Side-chain swaps in a minibinder against a DUF4325 domain-containing protein

The target is a DUF4325 domain-containing protein from Bacilli.

Target sequence: MQEISVRNAVKSNLATTPRQAMTLARQVQMLSQDKSEITINFAGITTITAVFANRLLEQLHELFGDEVWQYVKLDLASLSSHQRETIELVMTSRGRKLTEDEIGSEVD

Starting binder: LNLKKYSLEMQMKIPFVSDYIFLVRNGLDSEEDLEYMQSKFPEIDWYKVYEMVKEGGDNISDEEIIREILGLN

Modelled complex:
Amino acid sequence: MQEISVRNAVKSNLATTPRQAMTLARQVQMLSQDKSEITINFAGITTITAVFANRLLEQLHELFGDEVWQYVKLDLASLSSHQRETIELVMTSRGRKLTEDEIGSEVD
Amino acid sequence: LNLKKYSLEMQMKIPFVSDYIFLVRNGLDSEEDLEYMQSKFPEIDWYKVYEMVKEGGDNISDEEIIREILGLN
């Protein structure tokens, strides 16, 4: 299983712009050309926008098709509850729910 | 602002406006960002958002801009 750091990919602790999201999506594509499992890790990110999250998910779906969520996972453990709620809203608008592993220790 | 009382579409519009305000206030905005925002929510006057941020500076809050732009009370 591979892991990609958002902070390293965007070279910032801010994950805020559509351009940054496209950069990350292209790196995910390079690392998972064979559709091997890859985890996107948000450690070190202090600010994340709904715009970034939406553009990222848009691009991943465009690049990989409907099966993208079978092998691209999100590790949101380092984010605040507010930041995770932002990502959950974006996921809901796009018809994907977060898994228990992606949410971390959140109580049902 | 309590997002949960709004439709799912409005729940996305509010953070998108807030996010664009953040980009403009911090000098992180670009014409490409504006074009993306317009493509996602063309009914929102993104030029007015930009103008309110630049003209208001520290004298206007993000919430005031959001309420004006989206017609919220």
């Amino acid at each position: 299983m591979q892991e990609i750091s958002v902070r390293n990919a965007v070279k910032s602790n801010l994950a805020t712009t559509p351009r940054q999201a496209m950069t990350l999506a292209r790196q995910v594509q390079m690392l998972s050309q064979d559709k091997s499992e890859i985890t996107i890790n948000f450690a070190g990110i202090t600010t994340i926008t709904a715009v970034f999250a939406n553009r990222l998910l848009e691009q991943l779906h465009e690049l990989f098709g409907d099966e993208v969520w079978q092998y691209v996972k999100l590790d949101l453990a380092s984010l605040s509850s507010h930041q995770r709620e932002t990502i959950e809203l974006v996921m809901t608008s796009r018809g994907r729910k977060l898994t228990e592993d992606e949410i971390g220790s959140e109580v049902d | 602002l309590n997002l949960k009382k709004y439709s799912l579409e409005m729940q996305m519009k509010i953070p998108f406006v807030s996010d664009y305000i953040f980009l403009v206030r911090n000098g992180l905005d670009s014409e490409e960002d504006l074009e993306y925002m317009q493509s996602k929510f063309p009914e929102i006057d993104w030029y007015k958002v930009y103008e309110m941020v630049k003209e208001g500076g520290d004298n206007i809050s993000d919430e005031e801009i959001i309420r004006e732009i989206l017609g919220l009370n």

Nothing here has been assayed: all structures and effects on binding are computed predictions.

Trial 1. The first swap is Y36→K, with the starting binder as the template. Y36, on binder helix 2, rests against the target's P18, V51, R55 and E58 and hydrogen-bonds to N54 and E58. With lysine there, the binder likely ranks far below the template. No reliable bound arrangement emerges. Lysine could in principle pair with the target's E58, but a thin, flexible chain probably cannot replace a ring that covers a broad patch while holding a hydroxyl in place.

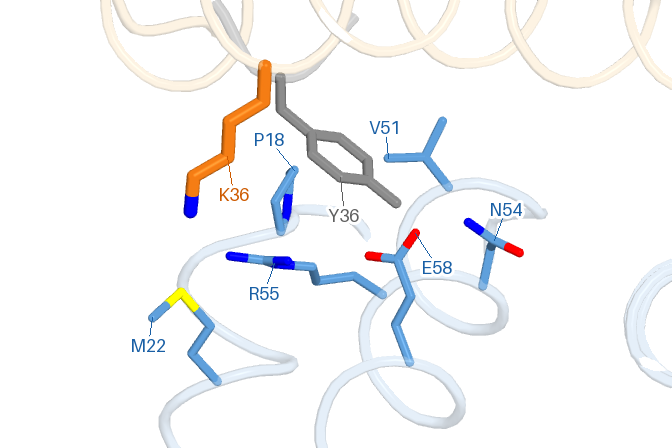
Y36→K laid onto the template's pose, with the old side chain in gray, the new one in orange, and target residues including P18, V51, N54 and E58 in blue. Only one of the repeated predictions is pictured each time, with dashes for its possible hydrogen bonds; the discussion ignores those that don't recur across predictions.

Trial 2. F22→W enlarges an aromatic residue on helix 1 that lies against the target's loop residue T16. The predicted effect on target engagement is a large reduction. The variant cannot be placed on the target with confidence, so the cause is a guess: the bulkier indole may not fit beside this loop.

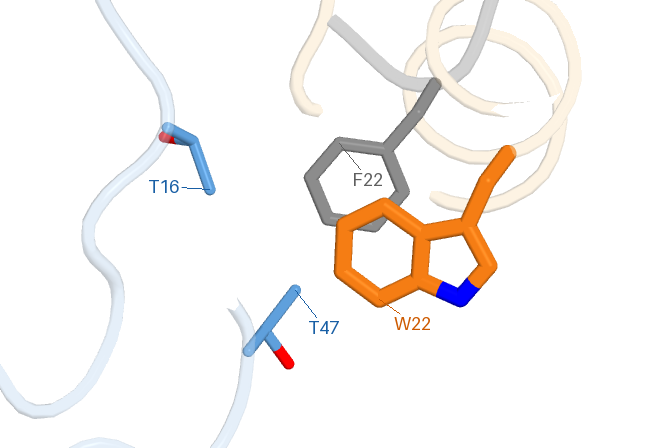
F22→W beside target residues T16 and T47.

Trial 3. Q11→Y changes a helix 1 glutamine that touches L89 on a target helix. Introduced into the binder, it gives a predicted affinity that is severely compromised. There is no dependable pose to inspect. An aromatic ring is often a good partner for leucine, but this spot may need a slimmer, more flexible side chain.

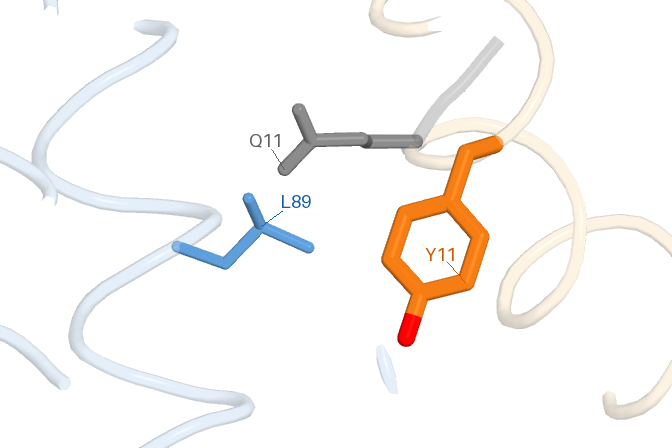
Q11→Y next to the target's L89.

Trial 4. Y36→Q puts an amide in place of the tyrosine that spans the target's P18, V51, R55 and E58 and bonds to N54 and E58. In short, the prediction is a major setback. The bound geometry is again uncertain. Glutamine can make hydrogen bonds, yet it fares badly just as lysine does, which suggests that a polar tip is of little use without the ring's shape and reach.

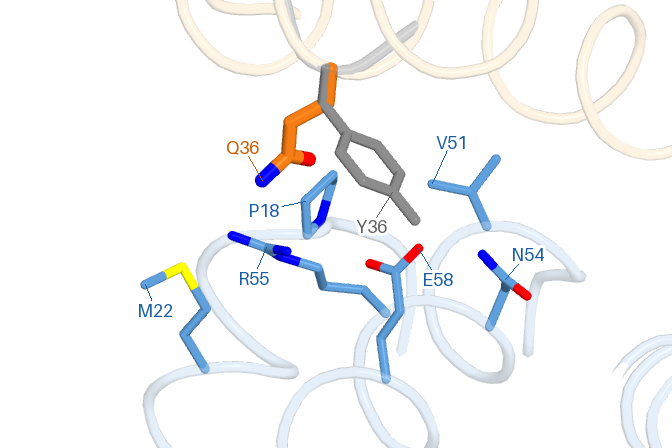
Y36→Q laid onto the template's pose, among target residues P18, M22, V51, N54, R55 and E58.

Trial 5. F16→Y + D19→Q alters neighboring turns of helix 1. F16 sits against the target's A50, V51 and N54, while D19 touches the target's T49 and V51 and hydrogen-bonds to the backbone of A50 and V51. With this pair, the binder is expected to rank far below the template. No trustworthy complex is obtained. The added hydroxyl may crowd a snug site, or the longer, neutral amide may suit the backbone less well, but this trial cannot separate the two.

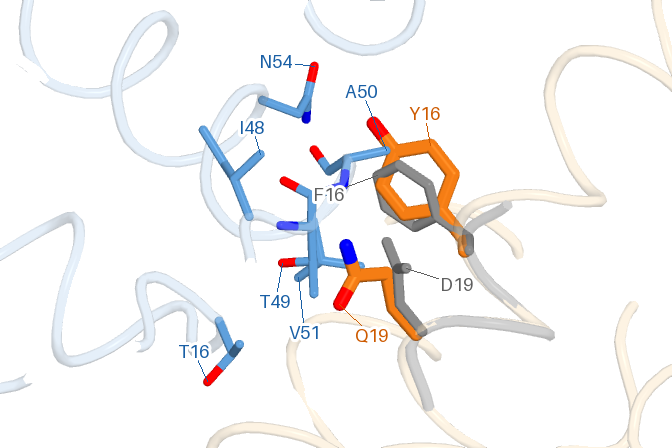
F16→Y + D19→Q laid onto the template's pose, near target residues including T49, A50, V51 and N54.

Trial 6. L23→S puts a small polar residue where a helix 1 leucine meets the target's T16. Modelled target engagement is reduced relative to the template. Serine makes no lasting contact, and the binder's F22 also lets go of T16. Binder L8 picks up the target's T92 and S93, apparently too little to make up for the packing lost at the loop.

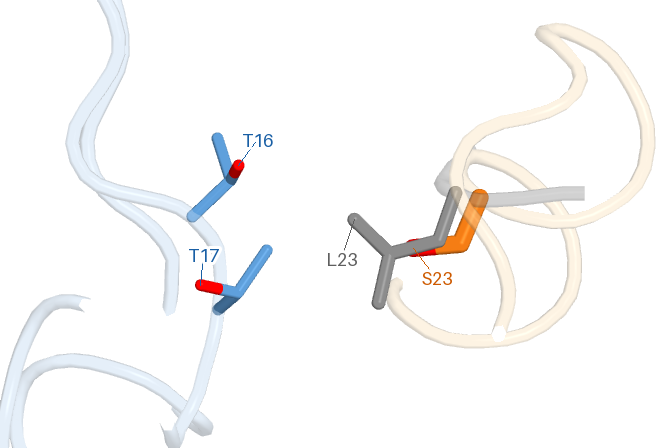
L23→S with target residues T16 and T17.

Trial 7. L23→A trims the same leucine, the one against the target's T16, to a methyl group. The swap leaves computed affinity heavily compromised. Alanine is presumably too short to cover the loop, though without a credible pose, the contacts cannot explain why it does worse than serine.

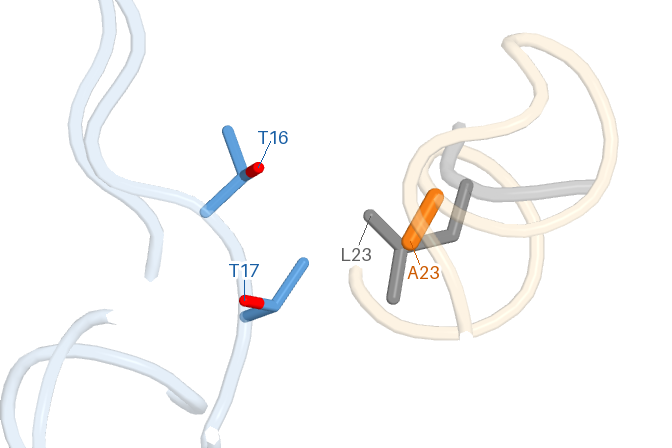
L23→A facing the target's T16 and T17.

Trial 8. L23→V offers the target's T16 a shorter, beta-branched hydrophobic partner in place of leucine. The predicted verdict is a setback. Valine still touches T16, but contacts shift elsewhere. The binder's P15 and L28 gain the target's L89 and T16, respectively, and binder D33 bonds to the backbone of target R19. Meanwhile the binder's Q11, M12 and F16 lose the target's L89, V90 and V51, respectively. Taken with serine and alanine, this suggests that position 23 needs about the bulk of leucine.

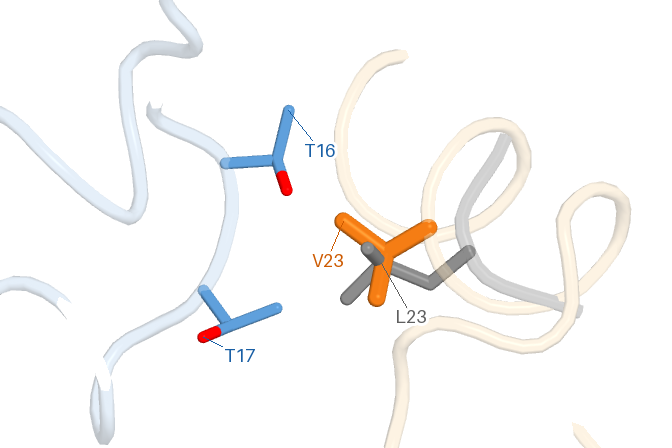
L23→V alongside target residues T16 and T17.

Trial 9. L23→I keeps the volume of the leucine at the target's T16 but moves its branch point toward the backbone. With isoleucine, the binder likely ranks above the template. I23 reaches the target's T17 and V51 as well as T16, and binder D33 gains a hydrogen bond to the backbone of target R19. In exchange, the binder's Q11 and M12 lose the target's L89 and V90, and binder D19 loses its bond to target V51. The D33 bond also appears with valine, so the likelier explanation is that isoleucine's size and shape together fit the loop. This variant becomes the template.

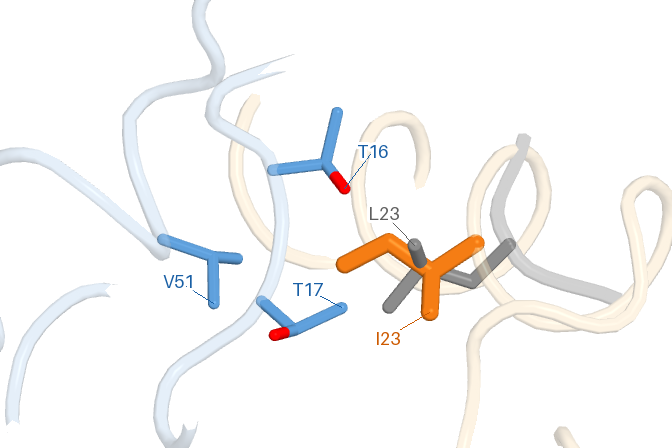
L23→I with target residues T16, T17 and V51.

Trial 10. D19→Q now comes alone. In this template, the aspartate touches the target's T49 and hydrogen-bonds to the backbone of A50. The expected effect is reduced engagement of the target. Glutamine keeps the same contacts, so they do not explain the drop. One possibility is that a compact, negatively charged carboxylate better suits the backbone NH groups at the start of a target helix.

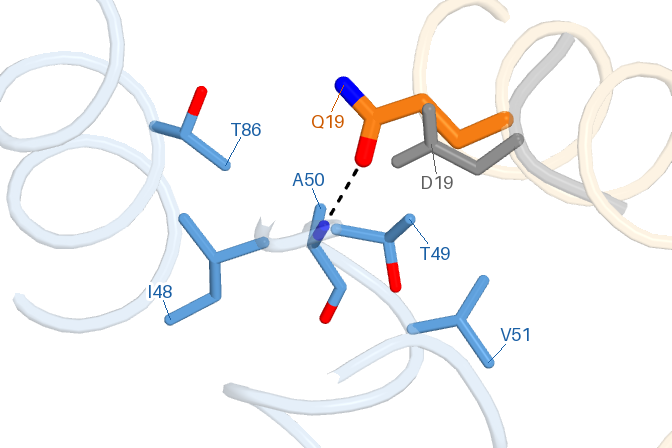
D19→Q among target residues I48, T49, A50, V51 and T86.

Trial 11. M37→G removes a helix 2 side chain that leans on the target's V51. In the binder, this swap gives a sharply lower predicted affinity. No convincing bound pose is found. Glycine takes away hydrophobic surface and tends to loosen helices, and either could be responsible.

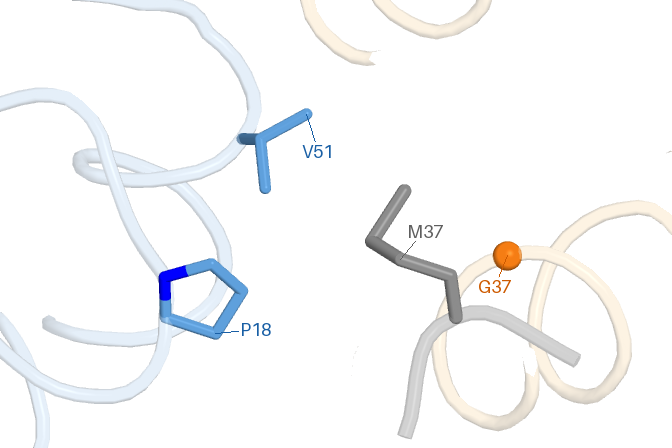
M37→G near the target's P18 and V51.

Trial 12. S18→A + M37→F changes a helix 1 serine with no regular target contact, along with the methionine on the target's V51. The computed result is an improvement. A18 makes no lasting contact either, whereas F37 lies against the target's P18 and V51. Target V51 also regains packing from the binder's D19 and Y36 and its backbone bond to D19, although it loses binder I23, and binder K40 stops packing against target E58. The ring plausibly fills a hydrophobic patch, while alanine may steady helix 1. Neither swap is tested alone, so the credit stays with the pair, and both enter the template.

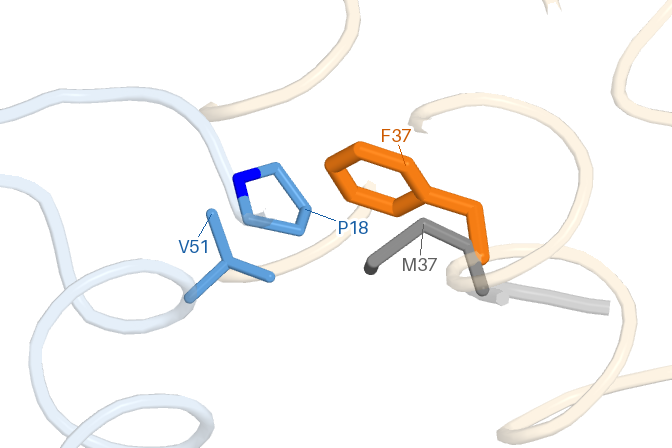
M37→F with target residues P18 and V51.

Trial 13. P15→L replaces a proline within helix 1 that only grazes the target's A50. Carrying leucine, the binder is predicted to rank above the template. L15 bridges the target's A50 and L89, and binder L8 settles against the target's L89, T92 and S93. A longer side chain probably fills the gap here, and restoring the backbone NH that proline lacks may give a more regular helix. The swap is carried into the template.

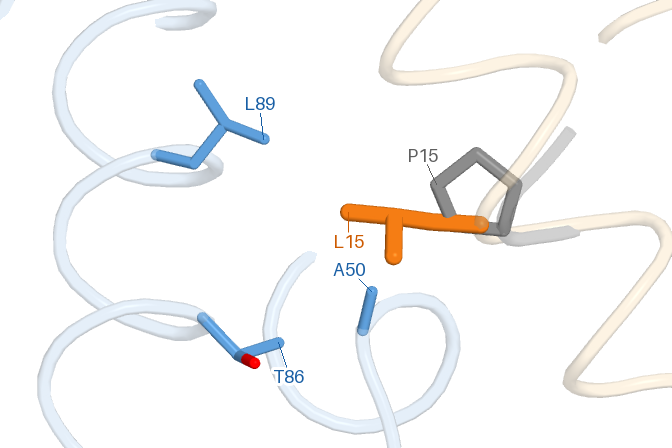
P15→L among target residues A50, T86 and L89.

Trial 14. D33→V changes a helix 2 aspartate that contacts the target's P18 and R19 and hydrogen-bonds to the R19 backbone. Predicted engagement is reduced compared with the template. Valine merely brushes P18, binder I23 comes off the target's T16 and T17, and binder E32 no longer lies against target R19. Valine's side chain cannot accept a hydrogen bond, and the wider losses suggest that aspartate holds this edge of the interface in position.

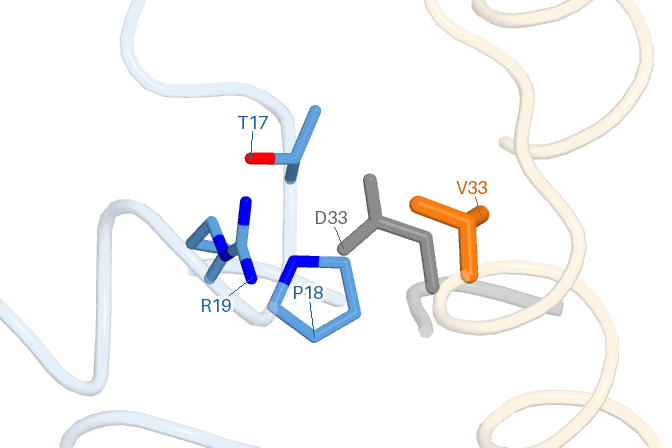
D33→V beside target residues T17, P18 and R19.

Trial 15. L8→Q + D33→L acts on both helices. L8 lies against the target's L89, T92 and S93, and D33 meets the target's P18 and R19, bonding to the latter's backbone. Together, the swaps give a modelled affinity that is badly compromised. Q8 only skims T92 and S93, while L33 keeps P18 but loses R19. As with valine at 33, the binder's I23 and E32 lose their packing on the target. The steeper fall may reflect lost hydrophobic contact at position 8, but neither swap is isolated.

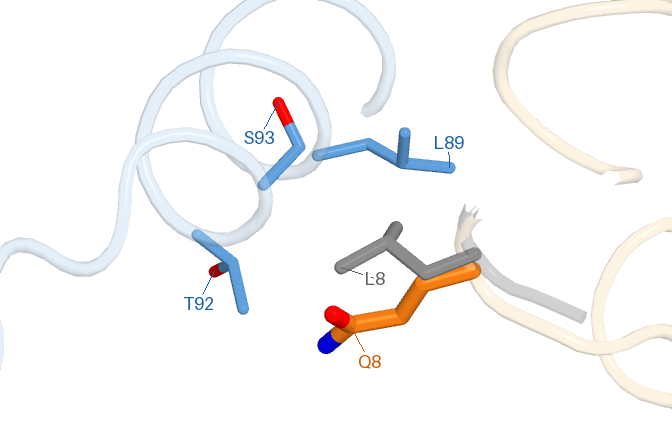
L8→Q with target residues L89, T92 and S93.

Trial 16. F16→T + Y36→N exchanges two aromatics for small polar residues. F16 covers the target's A50, V51 and N54, and Y36 covers the target's P18, V51, R55 and E58, with hydrogen bonds to N54 and E58. The prediction amounts to a large setback. The new threonine has no persistent target contact, the asparagine retains only P18, and the salt bridge from binder K40 to target E58 disappears. Both replacements seem too short to reach the target helix, though their shares of the loss are unknown.

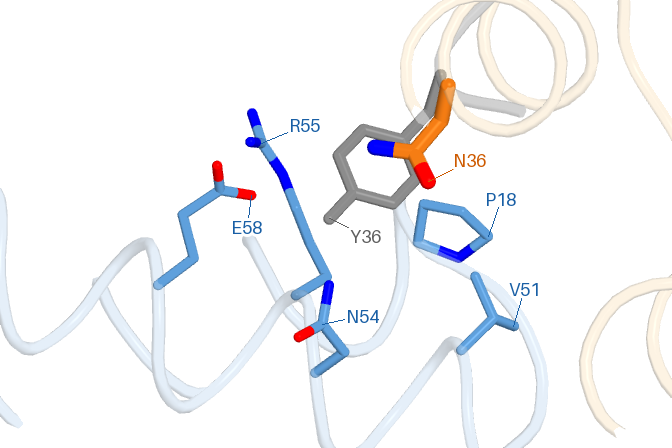
Y36→N among target residues P18, V51, N54, R55 and E58.

Trial 17. L15→E puts a charged side chain where leucine spans the target's A50 and L89. With glutamate, the binder likely ranks alongside the template. E15 touches the same residues, presumably through its methylene groups, with the carboxylate free to face water. That suggests the advantage over proline comes from reach or helix geometry more than from strong hydrophobicity. The template keeps leucine.

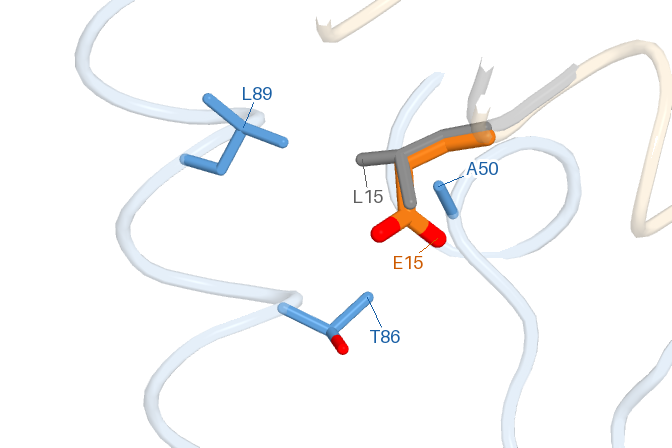
L15→E near target residues A50, T86 and L89.

The best design overall carries P15→L + S18→A + L23→I + M37→F. It is predicted to rank far above the starting binder, and its interface is modelled with confidence.

Final binder: LNLKKYSLEMQMKILFVADYIFIVRNGLDSEEDLEYFQSKFPEIDWYKVYEMVKEGGDNISDEEIIREILGLN

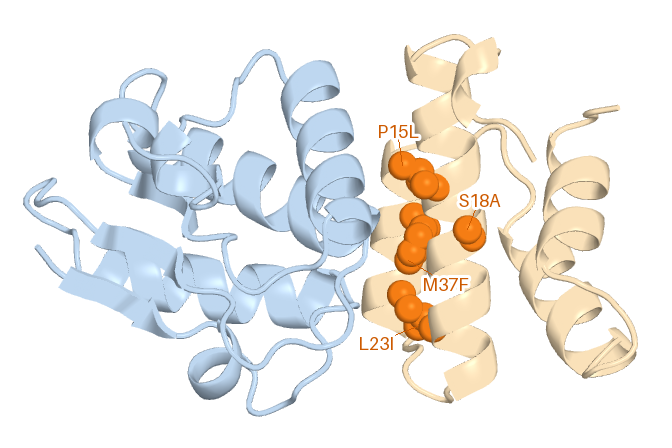
The whole final complex, with the target in pale blue, the binder in pale orange, and side chains that differ from the start as orange spheres.

For this target, the predictions favor an aromatic center around its P18 and the helix face from A50 to E58. The binder supplies this with F16, Y36 and F37, the last favored in combination with A18. Y36 has the clearest support, since it combines broad packing with hydrogen bonds and neither lysine nor glutamine can stand in for it. Around that center, the predictions favor aspartates at binder positions 19 and 33, bonding to the target backbone at A50 and V51 and at R19, respectively. Binder K40 adds a modelled salt bridge to target E58, though no swap tests it.

At the target's T16 loop, the preferred binder residues are isoleucine at 23 and phenylalanine at 22. Toward the target's L89 helix, binder position 15 does better with a longer, helix-friendly residue, either leucine or glutamate, while the binder's L8, Q11 and M12 complete the packing. The predictions argue against anything smaller than leucine at 23, glycine at 37, proline at 15, glutamine at 19 and hydrophobic replacements at 33. They also give no general reward for bulk: tryptophan at 22 and tyrosine at 11 are both expected to weaken binding greatly.